Side-chain changes in a nanobody designed against a Ferroglobus kinase

The nanobody covers a surface of helices and loops, part hydrophobic and part charged, on a serine/threonine protein kinase from Ferroglobus. The target sequence may represent one domain of that protein.

Target: MPKGRHSVVEFKNGVAVKKFKKELKLNFWKEAYFLTILQPFKFVPRLYKVYPEKLEIHMERLEGIPIGKYIENGFDERVLEALKICRILDRLGINKEEMTHPDKHVIIGERVWFIDFERGVLREKPANVTQFSIYLAKKLGKNDWGGLSSLLRNYKRRFDEESFKKILEFFTR

Starting nanobody: DVQLQESGGGLVQAGGSLRLSCAASGSVSSLYVMGWWRQAPGKEREFVARIVIQGLINLADSVKGRFTISIDSAENTLALQMNRLKPEDTAVYYCFAANLFEYWGQGTQVTVSS

A model of the two together, with the target as the first chain:
Amino acid sequence: MPKGRHSVVEFKNGVAVKKFKKELKLNFWKEAYFLTILQPFKFVPRLYKVYPEKLEIHMERLEGIPIGKYIENGFDERVLEALKICRILDRLGINKEEMTHPDKHVIIGERVWFIDFERGVLREKPANVTQFSIYLAKKLGKNDWGGLSSLLRNYKRRFDEESFKKILEFFTR
Amino acid sequence: DVQLQESGGGLVQAGGSLRLSCAASGSVSSLYVMGWWRQAPGKEREFVARIVIQGLINLADSVKGRFTISIDSAENTLALQMNRLKPEDTAVYYCFAANLFEYWGQGTQVTVSS
């Protein structure tokens, strides 16, 4: 088991059991809260039950591979879908955190899932799209950093669909 | 599709209150967020408040403690209660909503005089 501040995930058949240490009670409630809020969007694990007394969350076990490995085969419709999910999170005011290093927090299978919301925070203008775009550019070997930086700055300022579409175009052309 | 209509803007003295309303019509059942943005003359549009359909609320730091956002889901009406208004709150206030698409109202003017 990792030491320190990490939660632990165990698997029982088709169920993922995420367990939190006593000192991670805030992280437990954040995970439970965001997972609950996001259930209608179908890009998070199905939530089965929350056990506050045990600091446990029981959820769907996902069948897929982490985006860090998946993206080695390049950009495709699944990766595009992940970027669009980042836009949804931005609109919701939910900043997932660490989206410049999402390698194990985005799962690609029959659909795209985002996991690990225990460090999520609320922000006026979340950075999910911008951080994930930086990650994509690095992984895909994009070298037009000036062009991307300009698009991301504009998106951060405008925070609208038009500026988001230009980021999508950067990755699809 | 979704149409948004703002109302409730006007002229008010500093320290006063206004209540903005935004009526949503059309395919409203698919909306997952509604909110308010504002734009003062010569400035960029800025975030004011948002509410996610399940009750998650964000407010801009500049309005926390003074503004309250709420939604009447039976009437699909978003409200912004603005208290202790300051001249700096003077702007056109736009209602915002989203599903797969973004929807904006036409805006309503709020003017706060000293």

All structures and binding effects described here come from calculation, and none has been measured. Numbering is sequential along each chain, not by an antibody scheme. Changes are always in the nanobody, and each mutant is built from and compared with the baseline, the best design so far.

(1) N58->D + N99->G. N58 in CDR2 hydrogen-bonds to the backbone of target R123, and N99 in CDR3 bonds through its own backbone to target R91. Computed binding goes down sharply, and the mutant cannot be placed reliably. Aspartate may be repelled by target E124, or glycine may loosen CDR3.

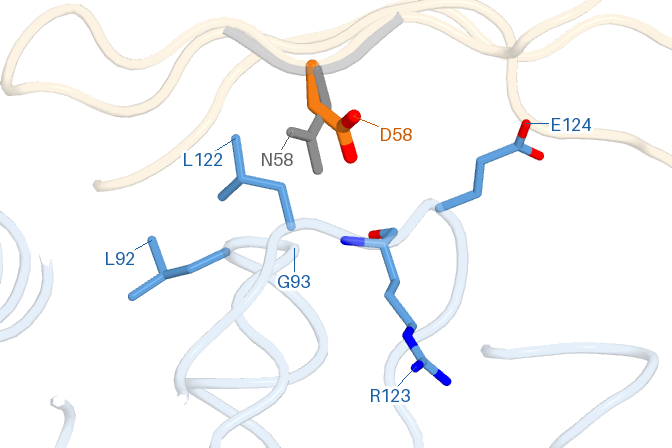
N58->D overlaid on the baseline pose near target R123 and E124, with the old side chain gray, the new one orange and target residues blue. Dashes in these pictures mark polar contacts in a single prediction; the text counts only contacts that most of the models share.

(2) V52->T + N99->L. V52 in CDR2 rests against target L92, while N99 supplies the backbone bond to target R91. The pair is predicted to be very damaging and leaves the pose uncertain. A hydroxyl may suit the leucine contact poorly, although either change could be responsible.

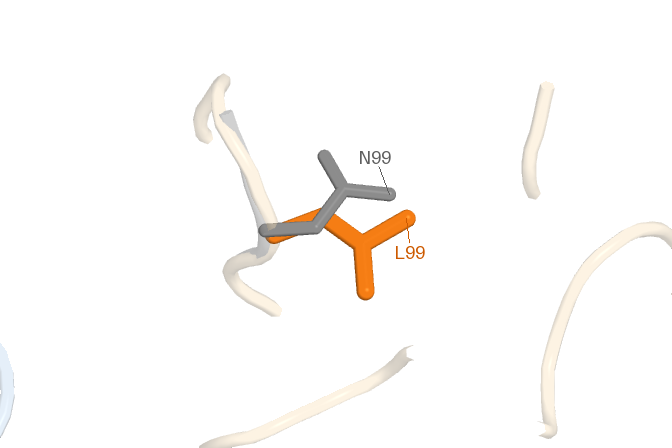
N99->L overlaid on the baseline pose, with no target residue near enough to draw.

(3) V52->S + N58->T. These CDR2 changes replace the residues that meet target L92 and the backbone of target R123. The calculation strongly disfavors the mutant and finds no dependable pose. Small, polar serine plausibly gives up hydrophobic contact, but its effect is not isolated.

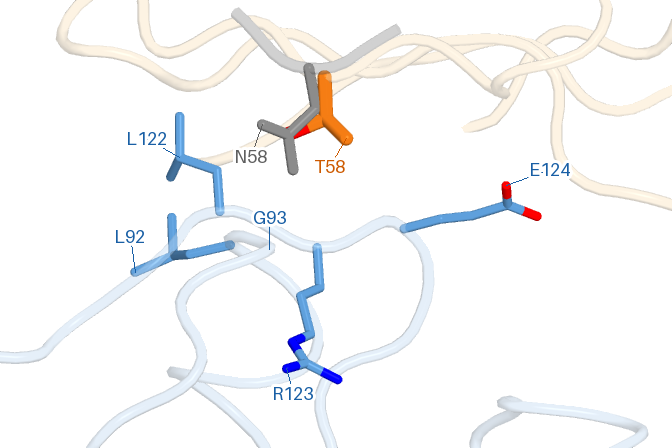
N58->T near target L122, R123 and E124.

(4) R50->E + N99->R. R50 in CDR2 hydrogen-bonds to the backbone of target R91, R123 and E124 and lies against target L92 and G93. N99 also bonds to target R91. A far weaker binder is expected, with no settled orientation. Glutamate cannot donate hydrogen bonds as arginine does, and R99 may be repelled by target R91.

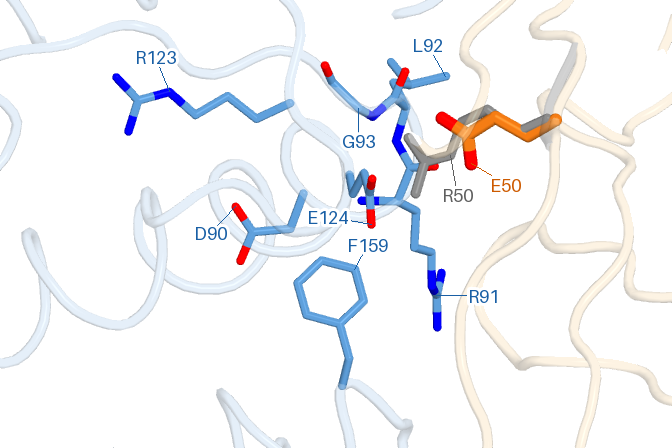
R50->E overlaid on the baseline pose among target R91, L92, R123 and E124.

(5) Q54->R. The CDR2 glutamine contacts target I37. With this change alone, computed binding falls steeply and the placement becomes unreliable. A long cation may fit this hydrophobic spot poorly in the starting design, but the contacts offer no firm explanation.

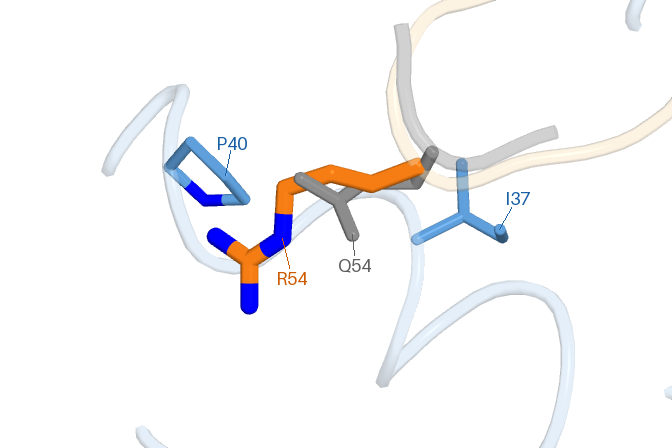
Q54->R overlaid on the baseline pose beside target I37 and P40.

(6) V52->R + L59->V + A98->P + L100->P. V52 contacts target L92, L59 in CDR2 grazes target E124, and A98 and L100 in CDR3 graze target R91. The combination is heavily disfavored by the calculation, which yields no trustworthy complex. Arginine may crowd target L92, and the prolines may distort CDR3.

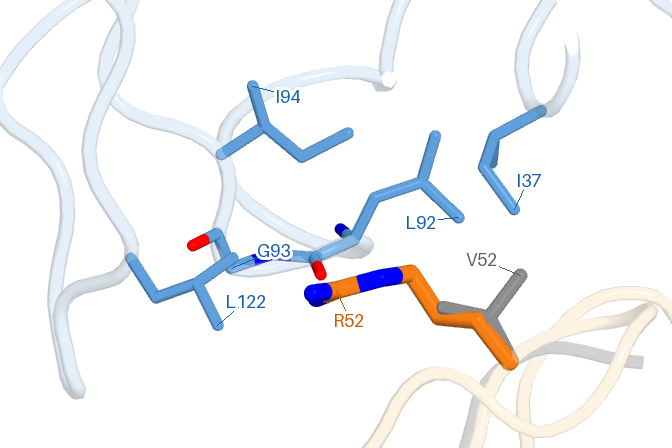
V52->R overlaid on the baseline pose near target I37, L92 and L122.

(7) N58->Y. An aromatic ring replaces the amide that bonds to the backbone of target R123. The change is predicted to be severely damaging, and the pose is undetermined. The ring may be too bulky to sit against this target loop.

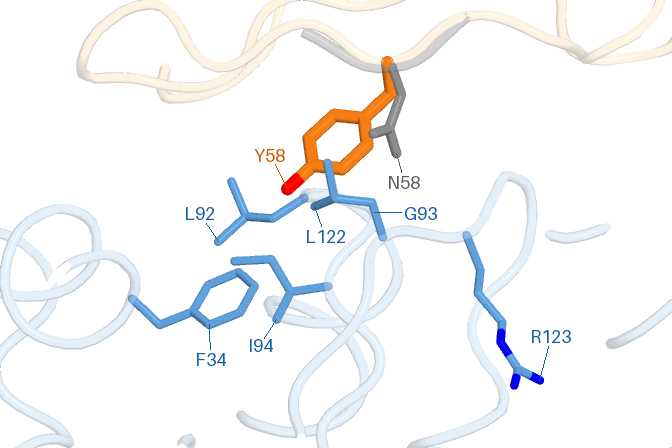
N58->Y overlaid on the baseline pose near target L122 and R123.

(8) R50->N + L56->A. R50 anchors CDR2 to the target backbone, and L56, in the same loop, lies against target Y33, I94 and L122. Computed binding drops greatly, and no clear pose emerges. Both replacements are shorter, so polar and hydrophobic contacts may be lost together.

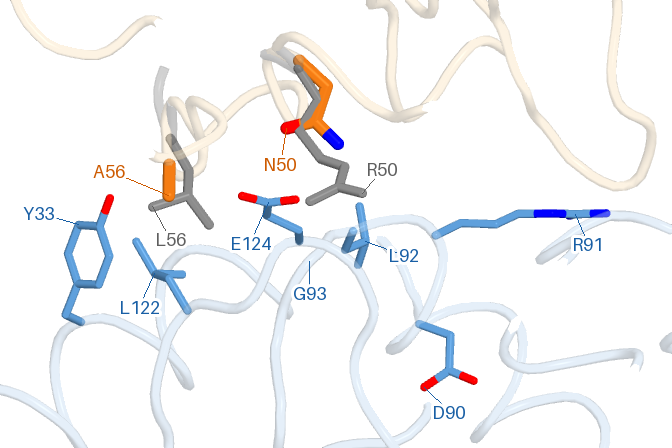
R50->N + L56->A overlaid on the baseline pose near target Y33, R91, L122 and E124.

(9) V33->L. This CDR1 valine only brushes target R91 and L92. The mutant is expected to be a much weaker binder and has no reliable placement. Such light contacts do not explain the loss, though leucine might disturb neighboring Y32.

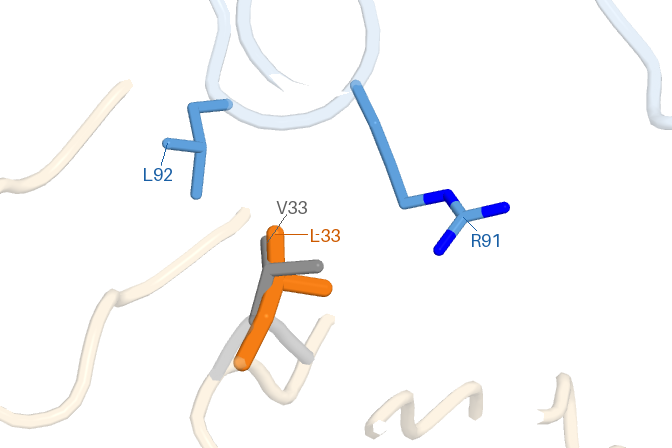
V33->L beside target R91 and L92.

(10) L31->F + Q54->R + N58->Q + E102->D. L31 in CDR1 has no lasting target contact, Q54 meets target I37, and N58 bonds to target R123. E102 in CDR3 forms salt bridges with target R87 and R91. The calculation strongly disfavors the set and leaves its pose unresolved. Q54->R, predicted to be damaging alone in this baseline, may be enough to account for that.

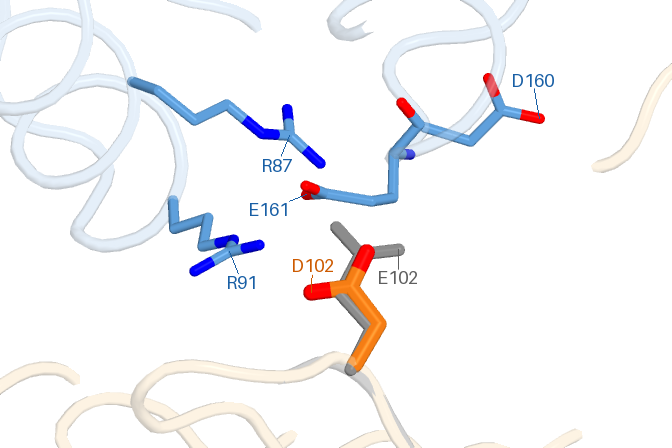
E102->D overlaid on the baseline pose near target R87, R91 and E161.

(11) Y32->W + N58->P. Y32 in CDR1 nestles among target F41, I88, R91 and L92 and hydrogen-bonds to R91, while N58 bonds to target R123. Computed binding goes far down, without a credible pose. Tryptophan is larger and lacks the hydroxyl, and proline may strain CDR2.

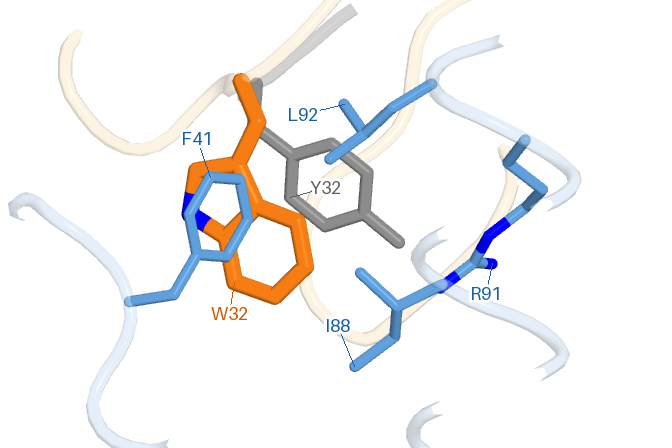
Y32->W among target F41, I88, R91 and L92.

(12) V33->S + N58->V + L100->Y + E102->D. V33 and L100 lightly touch target R91, N58 bonds to target R123, and E102 pairs with target R87 and R91. Together the changes are predicted to be highly damaging. The pose is too uncertain to assign a cause, and the starting design remains the baseline.

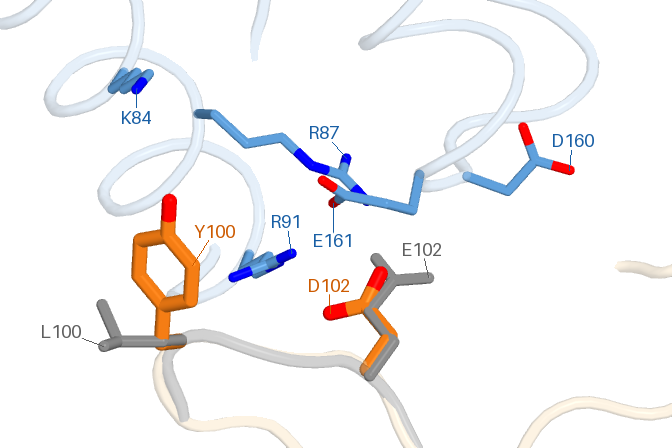
L100->Y + E102->D overlaid on the baseline pose near target R87, R91 and E161.

(13) L100->E. The CDR3 leucine makes only glancing contact with target R91. Computed binding goes up greatly, and this mutant becomes the baseline. E100 still only grazes that arginine, so direct contacts do not explain the gain. A negative charge near target R87 and R91 probably helps through longer-range attraction.

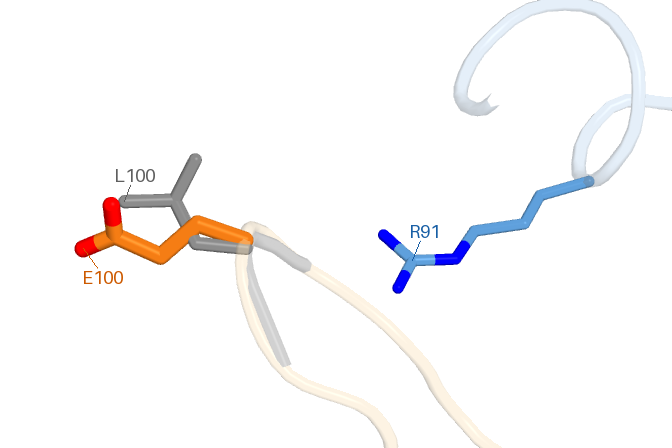
L100->E beside target R91.

(14) V28->I + V33->A + V52->A + N58->T. V28 in CDR1 makes no steady contact, V33 grazes target R91, V52 meets target L92, and N58 bonds to target R123. The mutant is expected to be a weaker binder and is dropped. A52 still reaches target L92, T58 trades the hydrogen bond for contact with target E124, and R50 loses its contact with target G93. The smaller alanines may support R50 less well.

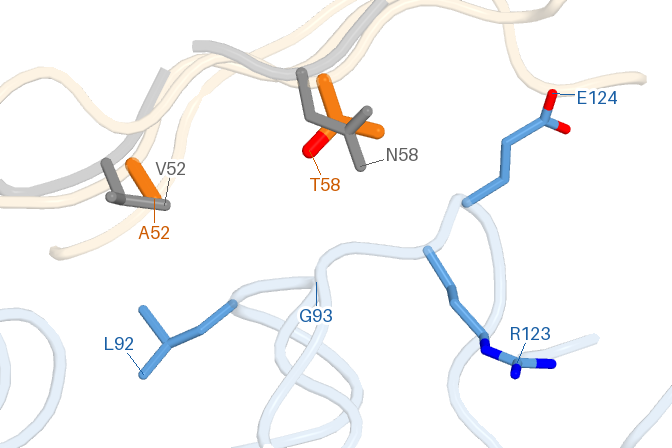
V52->A + N58->T near target L92, G93, R123 and E124.

(15) Q54->R + N58->T + F101->I + E102->D. In this baseline Q54 has no persistent contact and N58 bonds to target R123. In CDR3, F101 brushes target R91 and E102 pairs with target R87 and R91. The set is favored by the calculation and carried forward. I101 now lies against target E161, D102 keeps the salt bridges, and E100 gains a backbone hydrogen bond to target R91. R54 only skims target I37 and P40, and T58 skims target L122. A better-seated CDR3 is a plausible cause, though no change is isolated. Evidently the predicted cost of R54 depends on context, and the N58 bond is dispensable here.

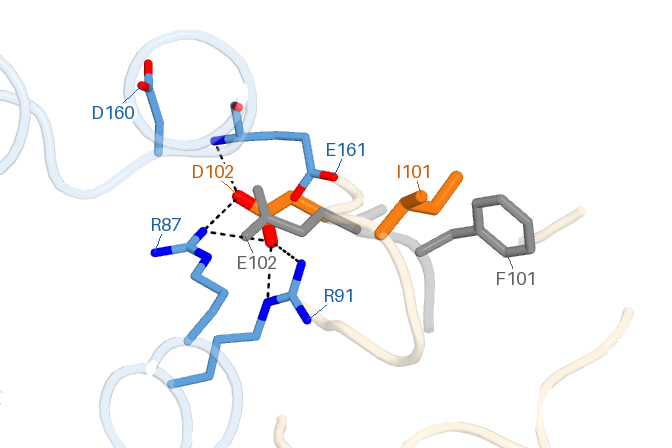
F101->I + E102->D near target R87, R91 and E161.

(16) R54->N + L56->P. R54 grazes target I37 and P40, while L56 now contacts target Y33, I37, I94 and L122. The pair is predicted to be advantageous and enters the baseline. N54 brushes target I37, P56 keeps the leucine's partners except target I94, and A98 loses contact with target R91. Since contacts shrink, the gain may instead come from a stiffer CDR2 or the removal of a positive charge.

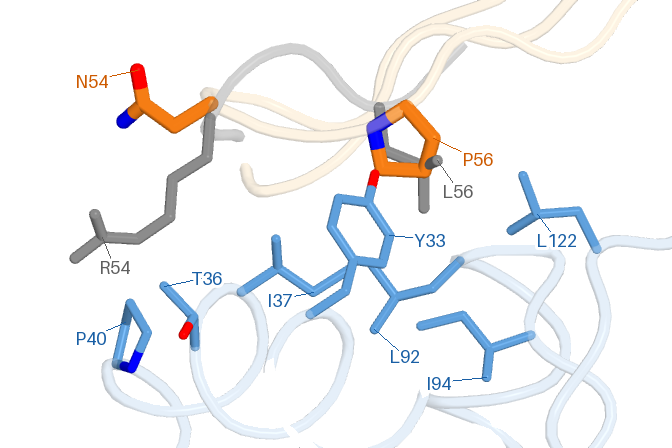
R54->N + L56->P near target Y33, I37, P40 and L122.

(17) L31->F + V33->A + E100->Y + I101->Y. L31 has no steady partner, V33 grazes target R91 and L92, E100 bonds through its backbone to target R91, and I101 rests on target E161. Computed binding goes down sharply, so the baseline stands. F31 and A33 leave their contacts unchanged, but both tyrosines merely brush target R91, and the E100 bond and I101 contact disappear. Losing the acid at position 100 probably contributes, in keeping with mutant 13.

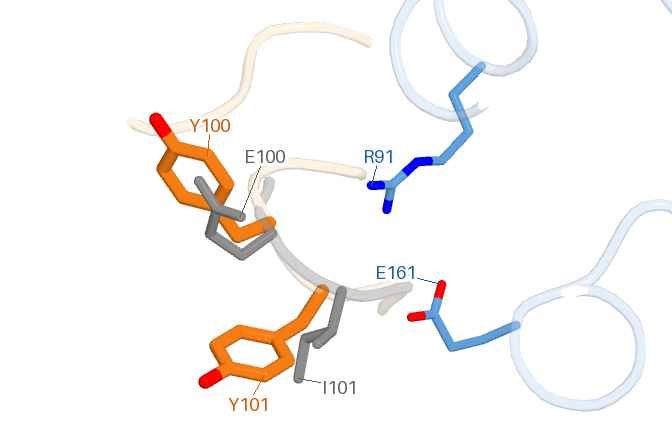
E100->Y + I101->Y near target R91 and E161.

The best design overall is mutant 16, which carries Q54->N + L56->P + N58->T + L100->E + F101->I + E102->D. Its interface is modelled with confidence, and it is expected to be a far stronger binder than the starting nanobody.

Final nanobody: DVQLQESGGGLVQAGGSLRLSCAASGSVSSLYVMGWWRQAPGKEREFVARIVINGPITLADSVKGRFTISIDSAENTLALQMNRLKPEDTAVYYCFAANEIDYWGQGTQVTVSS

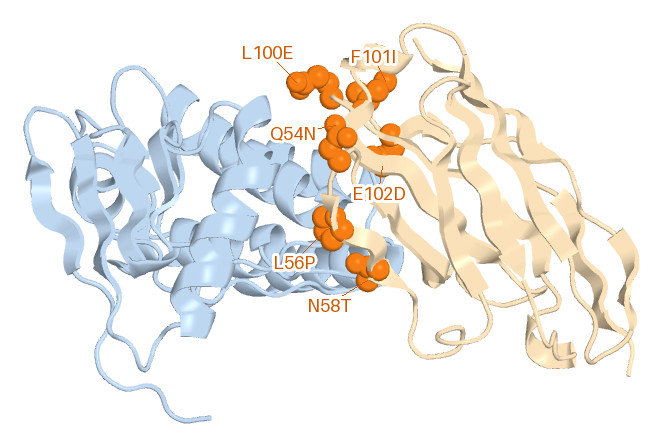
The final complex, with the target pale blue, the nanobody pale orange and side chains that differ from the start shown as orange spheres.

For this target, the predictions favor an acidic CDR3 facing target R87 and R91, with glutamate at position 100 and a carboxylate at 102 for the salt bridges. Isoleucine at 101 fits against target E161. The hydrophobic surface is met by Y32 at target F41, I88 and L92, by V52 at target L92, and by a nonpolar residue such as proline at 56, against target Y33, I37 and L122. R50 supplies long-reaching hydrogen-bond donors for the target backbone. The framework also takes part, although it was never varied: W37 meets target K125 and F159, F47 meets target E124, and E44 pairs with target R157.

The predictions argue against leucine at 33 and tyrosine at 58, each very damaging alone in the starting design, and suggest caution with arginine at 54. They also disfavor every mutant that replaces Y32, R50, V52 or N99 or puts tyrosine at 100, although those changes were only tried alongside others.